# Substitutions in a nanobody against a Photobacterium coiled coil protein

The target is a coiled coil domain-containing protein from Photobacterium.

Target sequence: MREYEMDRKAFVEKLSAQMKEINAEIDKLEAKAQHSSAELKEKYRDEIQQLKTRKAEADKKLEEVKHASEAAWGELRQGAEEAFDSMKKAFRAARDKYK

Starting nanobody, numbered sequentially along the chain: EVQLLESGGGLVQPGGSLRLSCAASGFNFIDYAMSWVRQAPGKGPEWVSGIYASSGYAYYADSVQGRFTISRDNSKNTLYLQMNSLRAEDTAVYYCARLAFGLFLFDDDDPDYDSRGQGTLVTVSS

A model of the two together, with the target as the first chain:
Amino acid sequence: MREYEMDRKAFVEKLSAQMKEINAEIDKLEAKAQHSSAELKEKYRDEIQQLKTRKAEADKKLEEVKHASEAAWGELRQGAEEAFDSMKKAFRAARDKYK
Amino acid sequence: EVQLLESGGGLVQPGGSLRLSCAASGFNFIDYAMSWVRQAPGKGPEWVSGIYASSGYAYYADSVQGRFTISRDNSKNTLYLQMNSLRAEDTAVYYCARLAFGLFLFDDDDPDYDSRGQGTLVTVSS
């Protein structure tokens, strides 16, 4: 059970903490957009909205894990991990554009 | 310039406690995940504990789980490590380390530290 060192509660706590970190990074992006030209603000808004959509998808998967039975949550775990990986990759790509 | 200054190390008997502090300056502390890393004489660095920037989610190496508590006070730009039930194998120089900005989520298995302090020596001995 080494690959299951975390039970469902621990898995949910970790992913919820990661979600809070993503929210904080989105807030930073929104603040940066406020100090940009009108045209660049529109691009930032579109990018932020796409990140929020990915975040909502990841949050939905996390909610499914929270409400699954103990026997079933393992089958939902991979879907949650994939959604979080997708969100993280999109966020990293968006962050690189600020350089 | 990023500066991290560890303090609170010293000589303590087995079973004793110490609280380490890390004073941070030169960056916006609240934006960064932080960690404690230790290095025993003649050994390589060993990750001890980490704490997320916004959530305050704390996580620990198996060797210290249940004995050590990481915390942060963002109003004082200070990271802490409360060490209880100390053992001889905890003897090491302890370093405060900053994780790279914006990478905390991707590098759970391979953290990317971009700064660390000079360290504070903890000696656990009878």

Every structure and binding effect described here is computed rather than measured.

## Y52I/A53K/L103E

What happens to binding in the Y52I/A53K/L103E design? It is predicted to go down, so the start remains the incumbent, the best design so far. There, Y52 in the binder's CDR2 loop rests against target A17, Q18 and E21, while binder A53 and L103 only graze target E21 and R92, respectively. The variant has no reliable modelled pose, and we cannot apportion the blame.

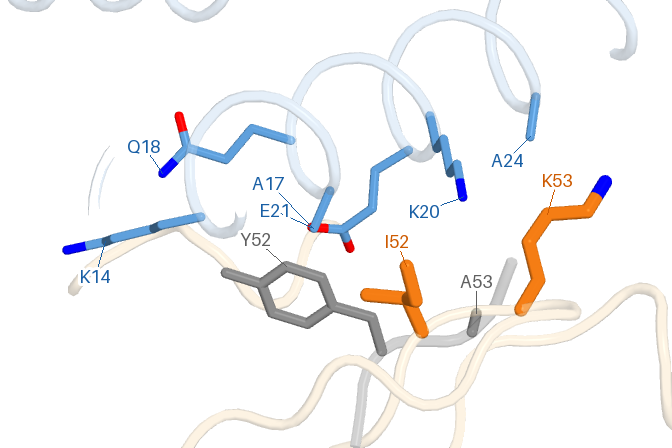
Y52I and A53K, with old side chains in gray, new ones in orange, and target K14, A17, Q18, K20, E21 and A24 in blue. These views use one predicted model apiece and draw its polar contacts as dashes; only those that persist from model to model count as bonds in the text.

## G102Y

Does G102Y leave the nanobody binding better or worse than the incumbent? Neither; predicted binding looks about equal. This CDR3 glycine has no steady contact, whereas tyrosine reaches target E25, F91 and R95 in a shifted pose. The added contact brings no evident benefit, and glycine stays.

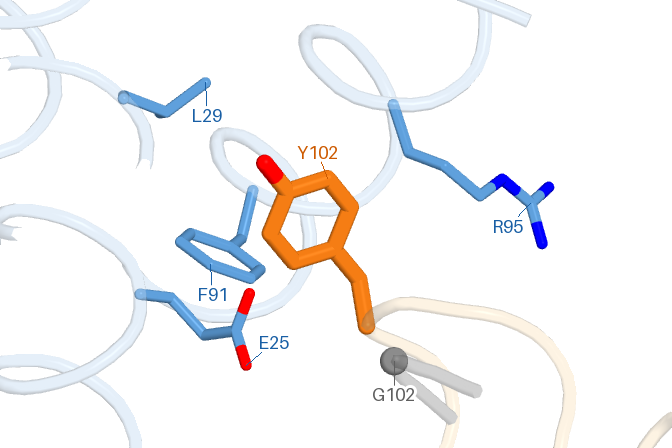
G102Y beside target E25, L29, F91 and R95.

## D31E

Is binding diminished in the D31E design? No, it is predicted to be undiminished. In CDR1, D31 forms a salt bridge with target K28. The longer glutamate still leans on K28 but trades the bridge for a backbone hydrogen bond, and binder S55 loses touch with target K20. These changes may roughly cancel, and D31 is kept.

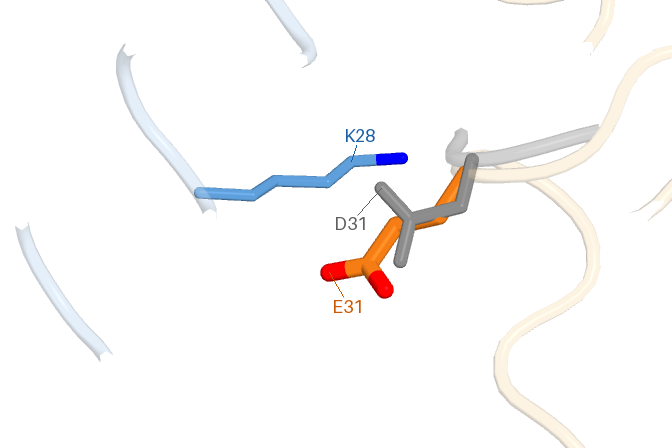
D31E beside target K28.

## Y52R

Could Y52R cost the binder some of its grip? Yes, the predicted grip loosens, and Y52 stays. A flexible, charged chain replaces the ring lying against target A17, Q18 and E21. Arginine might seem a natural partner for E21, but no dependable pose emerges to support that pairing.

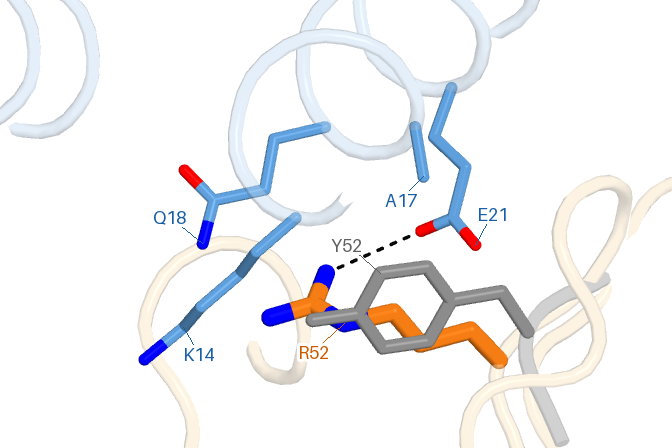
Y52R with target K14, A17, Q18 and E21.

## L105N

Is the L105N design a stronger binder? Yes, it is predicted to be stronger, and it becomes the incumbent. Leucine in CDR3 lies against target K88, whereas asparagine merely brushes target R92. The pose shifts, and binder F106 gains contact with target Q18. The benefit may come from that rearrangement, or from placing a polar residue near a highly charged surface.

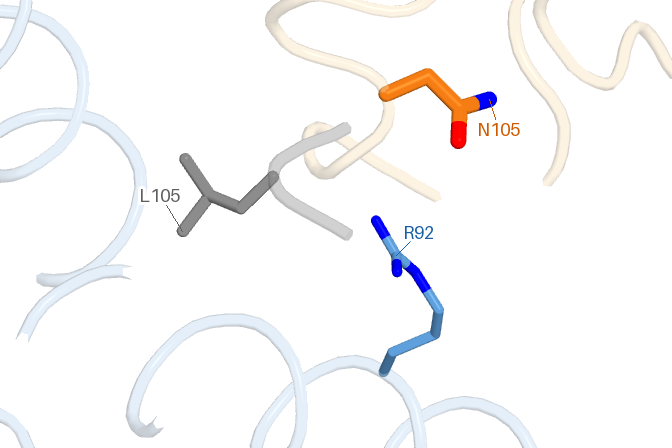
L105N near target R92, with the old binder laid onto the new pose.

## Y52T

In which direction, if any, does Y52T move binding? Downward: predicted binding deteriorates sharply, so the substitution is dropped. In the incumbent, binder Y52 hydrogen-bonds to target Q18 as well as covering A17, Q18 and E21. Threonine is probably too short to do the same, though the variant cannot be placed with confidence.

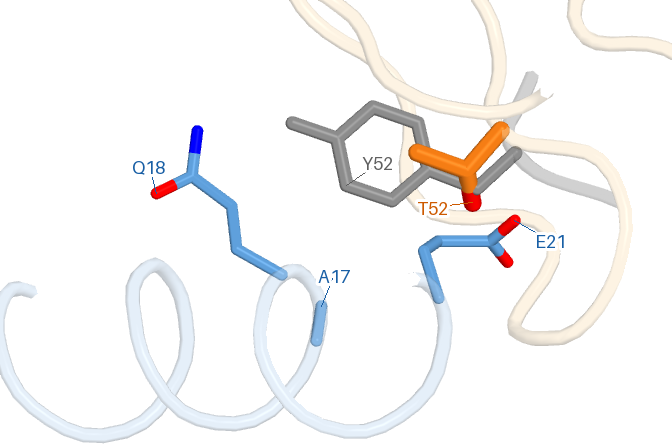
Y52T with target A17, Q18 and E21.

## F106V

What happens to binding with F106V? By prediction, it likely stays put. The CDR3 phenylalanine touches target Q18 and K88, and the smaller valine keeps only K88. The ring's contact with Q18 therefore seems dispensable, which makes it a doubtful explanation for the gain from L105N. The incumbent keeps F106.

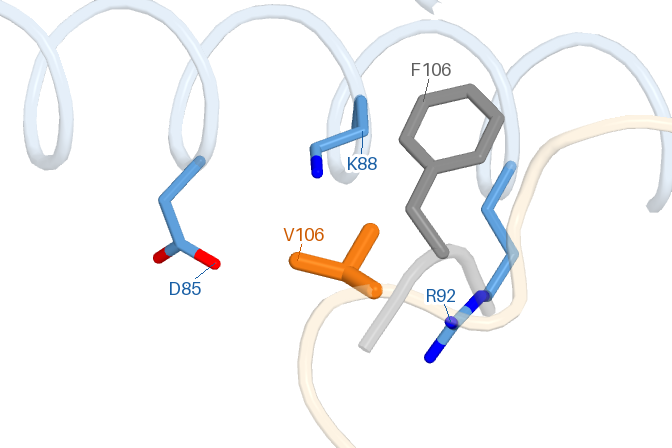
F106V near target D85, K88 and R92, with the old binder laid onto the new pose.

## S54R

Does S54R leave binding better or worse than the incumbent's? Better, by prediction, and it is carried forward with L105N. Serine in CDR2 offers only a backbone hydrogen bond to target E21. Arginine keeps that bond and lies along E21 and A24, while binder F101 gains contact with target R92. Its reach probably helps, and its charge may suit the nearby glutamate, although no salt bridge appears.

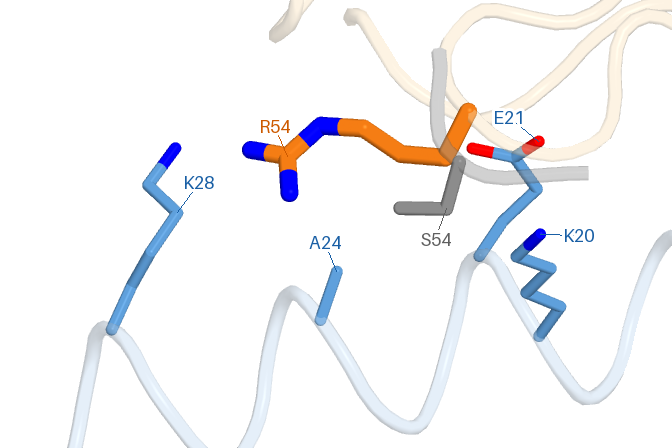
S54R with target K20, E21, A24 and K28.

## Y52L

Is binding diminished by Y52L? Yes, predicted binding is greatly diminished, and the incumbent stands. Leucine still meets target A17 and E21 but gives up tyrosine's packing and hydrogen bond with Q18. Binder Y59 gains contact with target K14, yet binder S55 and L103 lose their packing against target K20 and E25, respectively, and binder F101 loses a backbone hydrogen bond to target R95. The damage seems to spread across both loops.

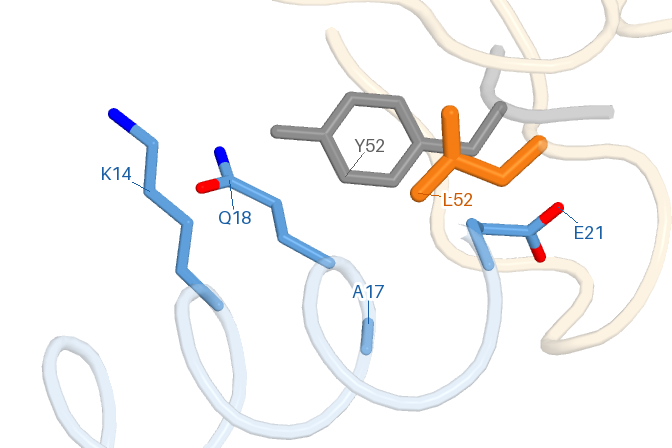
Y52L with target K14, A17, Q18 and E21.

## Y57R/G102E/L103K

Could Y57R/G102E/L103K weaken the binder's hold? Yes, the predicted hold loosens greatly, and none is kept. In the incumbent, Y57 covers target E13, K14 and A17, G102 skims target R95, and L103 rests on target E21 and E25. Each new charge has an opposite charge nearby, yet no convincing pose results. Lost packing may outweigh any attraction, but the individual effects cannot be separated.

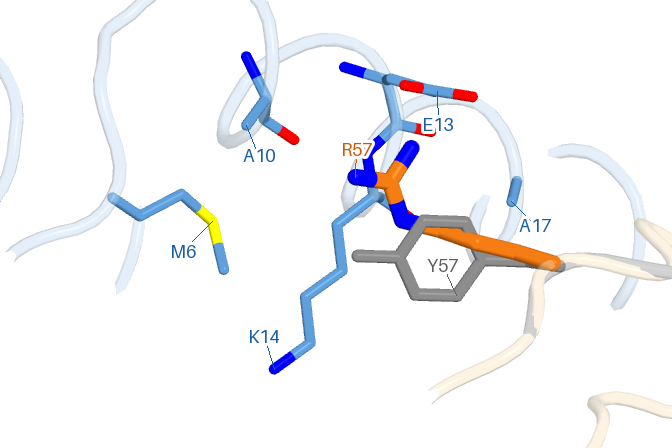
Y57R near target M6, A10, E13, K14 and A17, with the variant laid onto the earlier design's pose.

## Y52M

Is the Y52M design a stronger binder? No, it is predicted to be far weaker and is set aside. Methionine is hydrophobic and adaptable, but lacks the ring and hydroxyl that tyrosine presents around target Q18. With no trustworthy pose, we can only infer that hydrophobicity alone is insufficient in this incumbent.

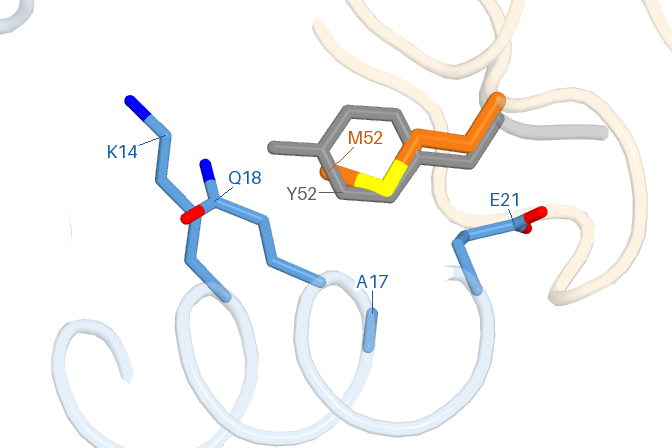
Y52M with target K14, A17, Q18 and E21.

## S55E

Which way, if at all, does binding move with S55E? Steeply downward in the prediction, so serine stays. Binder S55 nestles against target A17 and K20 and makes backbone and side-chain hydrogen bonds with E21. The variant has no reliable pose; glutamate plausibly crowds this spot and repels E21.

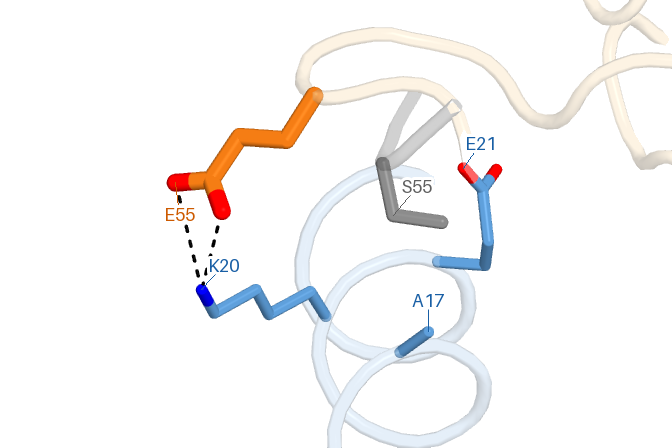
S55E with target A17, K20 and E21.

## Y52L/L103F/N105D

What happens to binding with Y52L/L103F/N105D? It is predicted to go up, and this design becomes the incumbent. In a shifted pose, binder L52 touches only target E21, giving up A17 and Q18. Where binder L103 met target E21 and E25, F103 spans Q18, E21, I22, K88 and F91. Binder N105 had no steady partner, but D105 forms salt bridges with target K14 and K88 and a hydrogen bond with Q18.

Elsewhere, binder D31 and G102 gain backbone hydrogen bonds to target K28 and E25, respectively. Binder R54, S55 and F101 shed some packing, and binder D108 approaches the like-charged target D85. Since Y52L alone is predicted to be very harmful, the CDR3 pair probably compensates, perhaps by taking over Q18, though neither substitution can be credited separately.

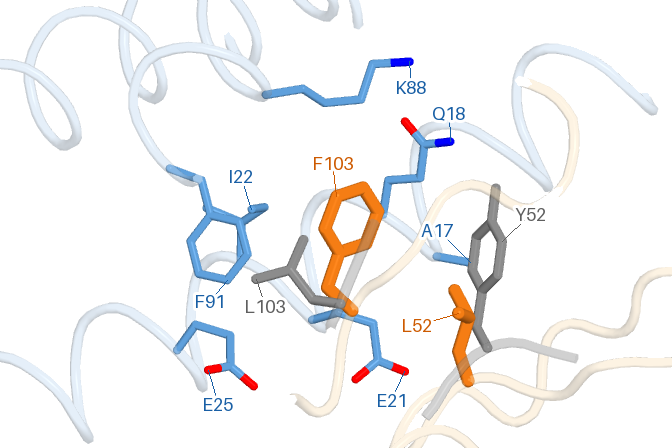
L103F and Y52L with target A17, Q18, E21, I22, E25, K88 and F91.

## R54S

Is binding better or worse after R54S? Far worse, by prediction, so arginine stays. Serine preserves the backbone hydrogen bond to target E21 but touches K20 instead of A24. Binder Y59 picks up target K14, while binder F101 loses target F91 and binder F103 loses target Q18. As with S54R, the comparison favors arginine, which may also help seat CDR3.

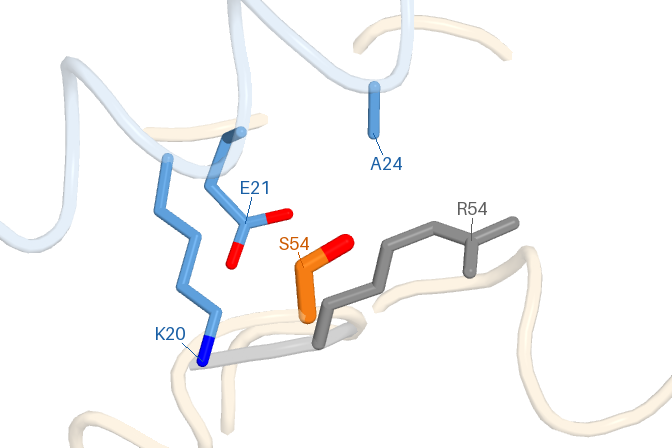
R54S with target K20, E21 and A24.

## L52I/R54G/S55R

Is binding diminished in the L52I/R54G/S55R design? Yes, the predicted loss is severe, and the incumbent is unchanged. All three original residues engage target E21, with R54 also reaching target A24 and S55 target A17. No credible pose remains. Moving arginine one position along apparently fails to preserve this arrangement, although any of the substitutions could be responsible.

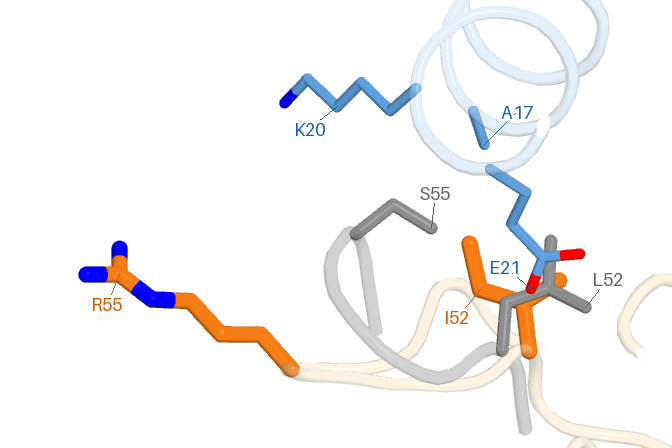
L52I and S55R with target A17, K20 and E21.

## Y59S

Could Y59S cost the binder some grip? Yes, the modelled grip loosens, and Y59 is retained. This tyrosine only grazes target K14 and Q18, and serine has no steady contact. Binder L52 gains target A17 and Q18, and binder F101 gains target R92. However, binder F103 loses its packing and D105 its hydrogen bond with target Q18, and binder D31 loses its backbone bond to target K28. Tyrosine may thus support the interface indirectly.

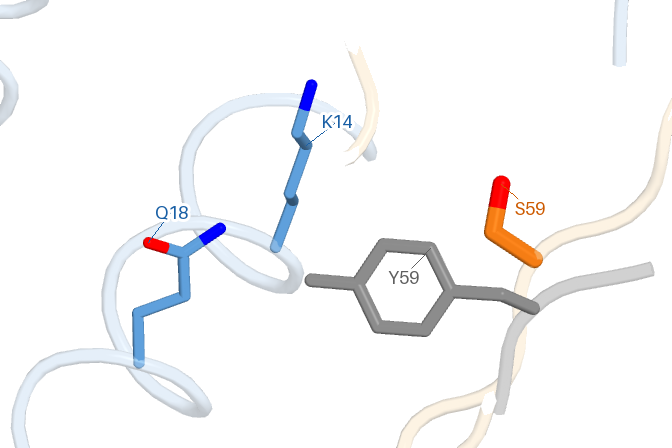
Y59S with target K14 and Q18.

## R54N/Y57V/F103P

Is R54N/Y57V/F103P a stronger binder? No, it is predicted to be much weaker and is not adopted. It shortens the side chain reaching target A24, removes the ring over target E13, K14 and A17, and replaces the ring against target I22 and F91 with backbone-constraining proline. Any of these could hurt, and there is no reliable pose to tell us which.

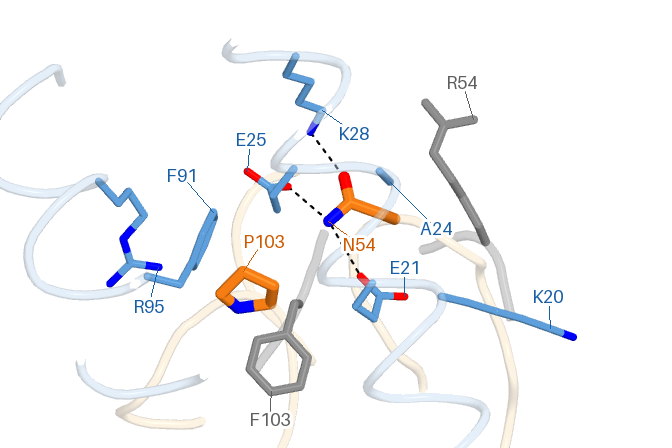
F103P and R54N with target K20, E21, A24, E25, K28, F91 and R95.

## What this target wants from a binder

The best design overall carries Y52L/S54R/L103F/L105D relative to the start and is predicted to bind far better, with a confidently modelled interface.

Its sequence: EVQLLESGGGLVQPGGSLRLSCAASGFNFIDYAMSWVRQAPGKGPEWVSGILARSGYAYYADSVQGRFTISRDNSKNTLYLQMNSLRAEDTAVYYCARLAFGFFDFDDDDPDYDSRGQGTLVTVSS

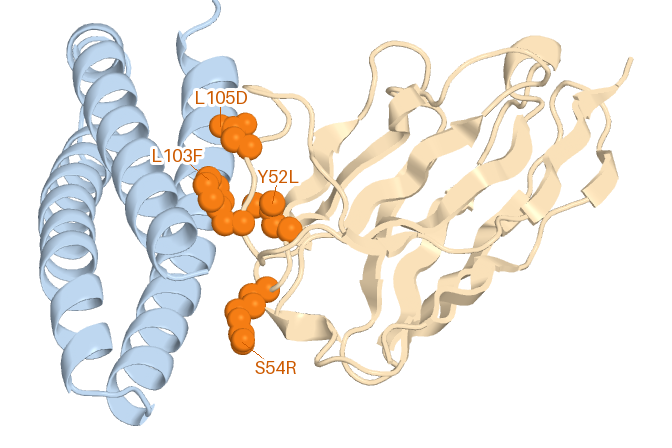
The whole final complex, with the target pale blue, the binder pale orange, and the side chains of Y52L/S54R/L103F/L105D as orange spheres.

The predictions favor a CDR2 gathered around E21 on the target's helical surface, with backbone hydrogen bonds from binder positions 53 to 55, a long arginine at 54 and a small serine at 55. They favor keeping binder Y59 and, on evidence from combined substitutions only, the ring of Y57.

In CDR3, the favored design sets aromatic F101 against target E25, F91 and R95, and F103 against the patch around target I22 and F91. Its aspartates answer the target's lysines: D31 pairs with K28, D105 with K14 and K88, D107 with K14, and D108 with K88.

The predictions argue against glutamate at binder position 55, serine at 54 or 59, and replacing Y52 on its own; leucine succeeds there only alongside F103 and D105. Extra bulk at 102 earns nothing evident, and designs that trade packing residues for charges at 52, 57 or 103 fare poorly even with an opposite charge nearby.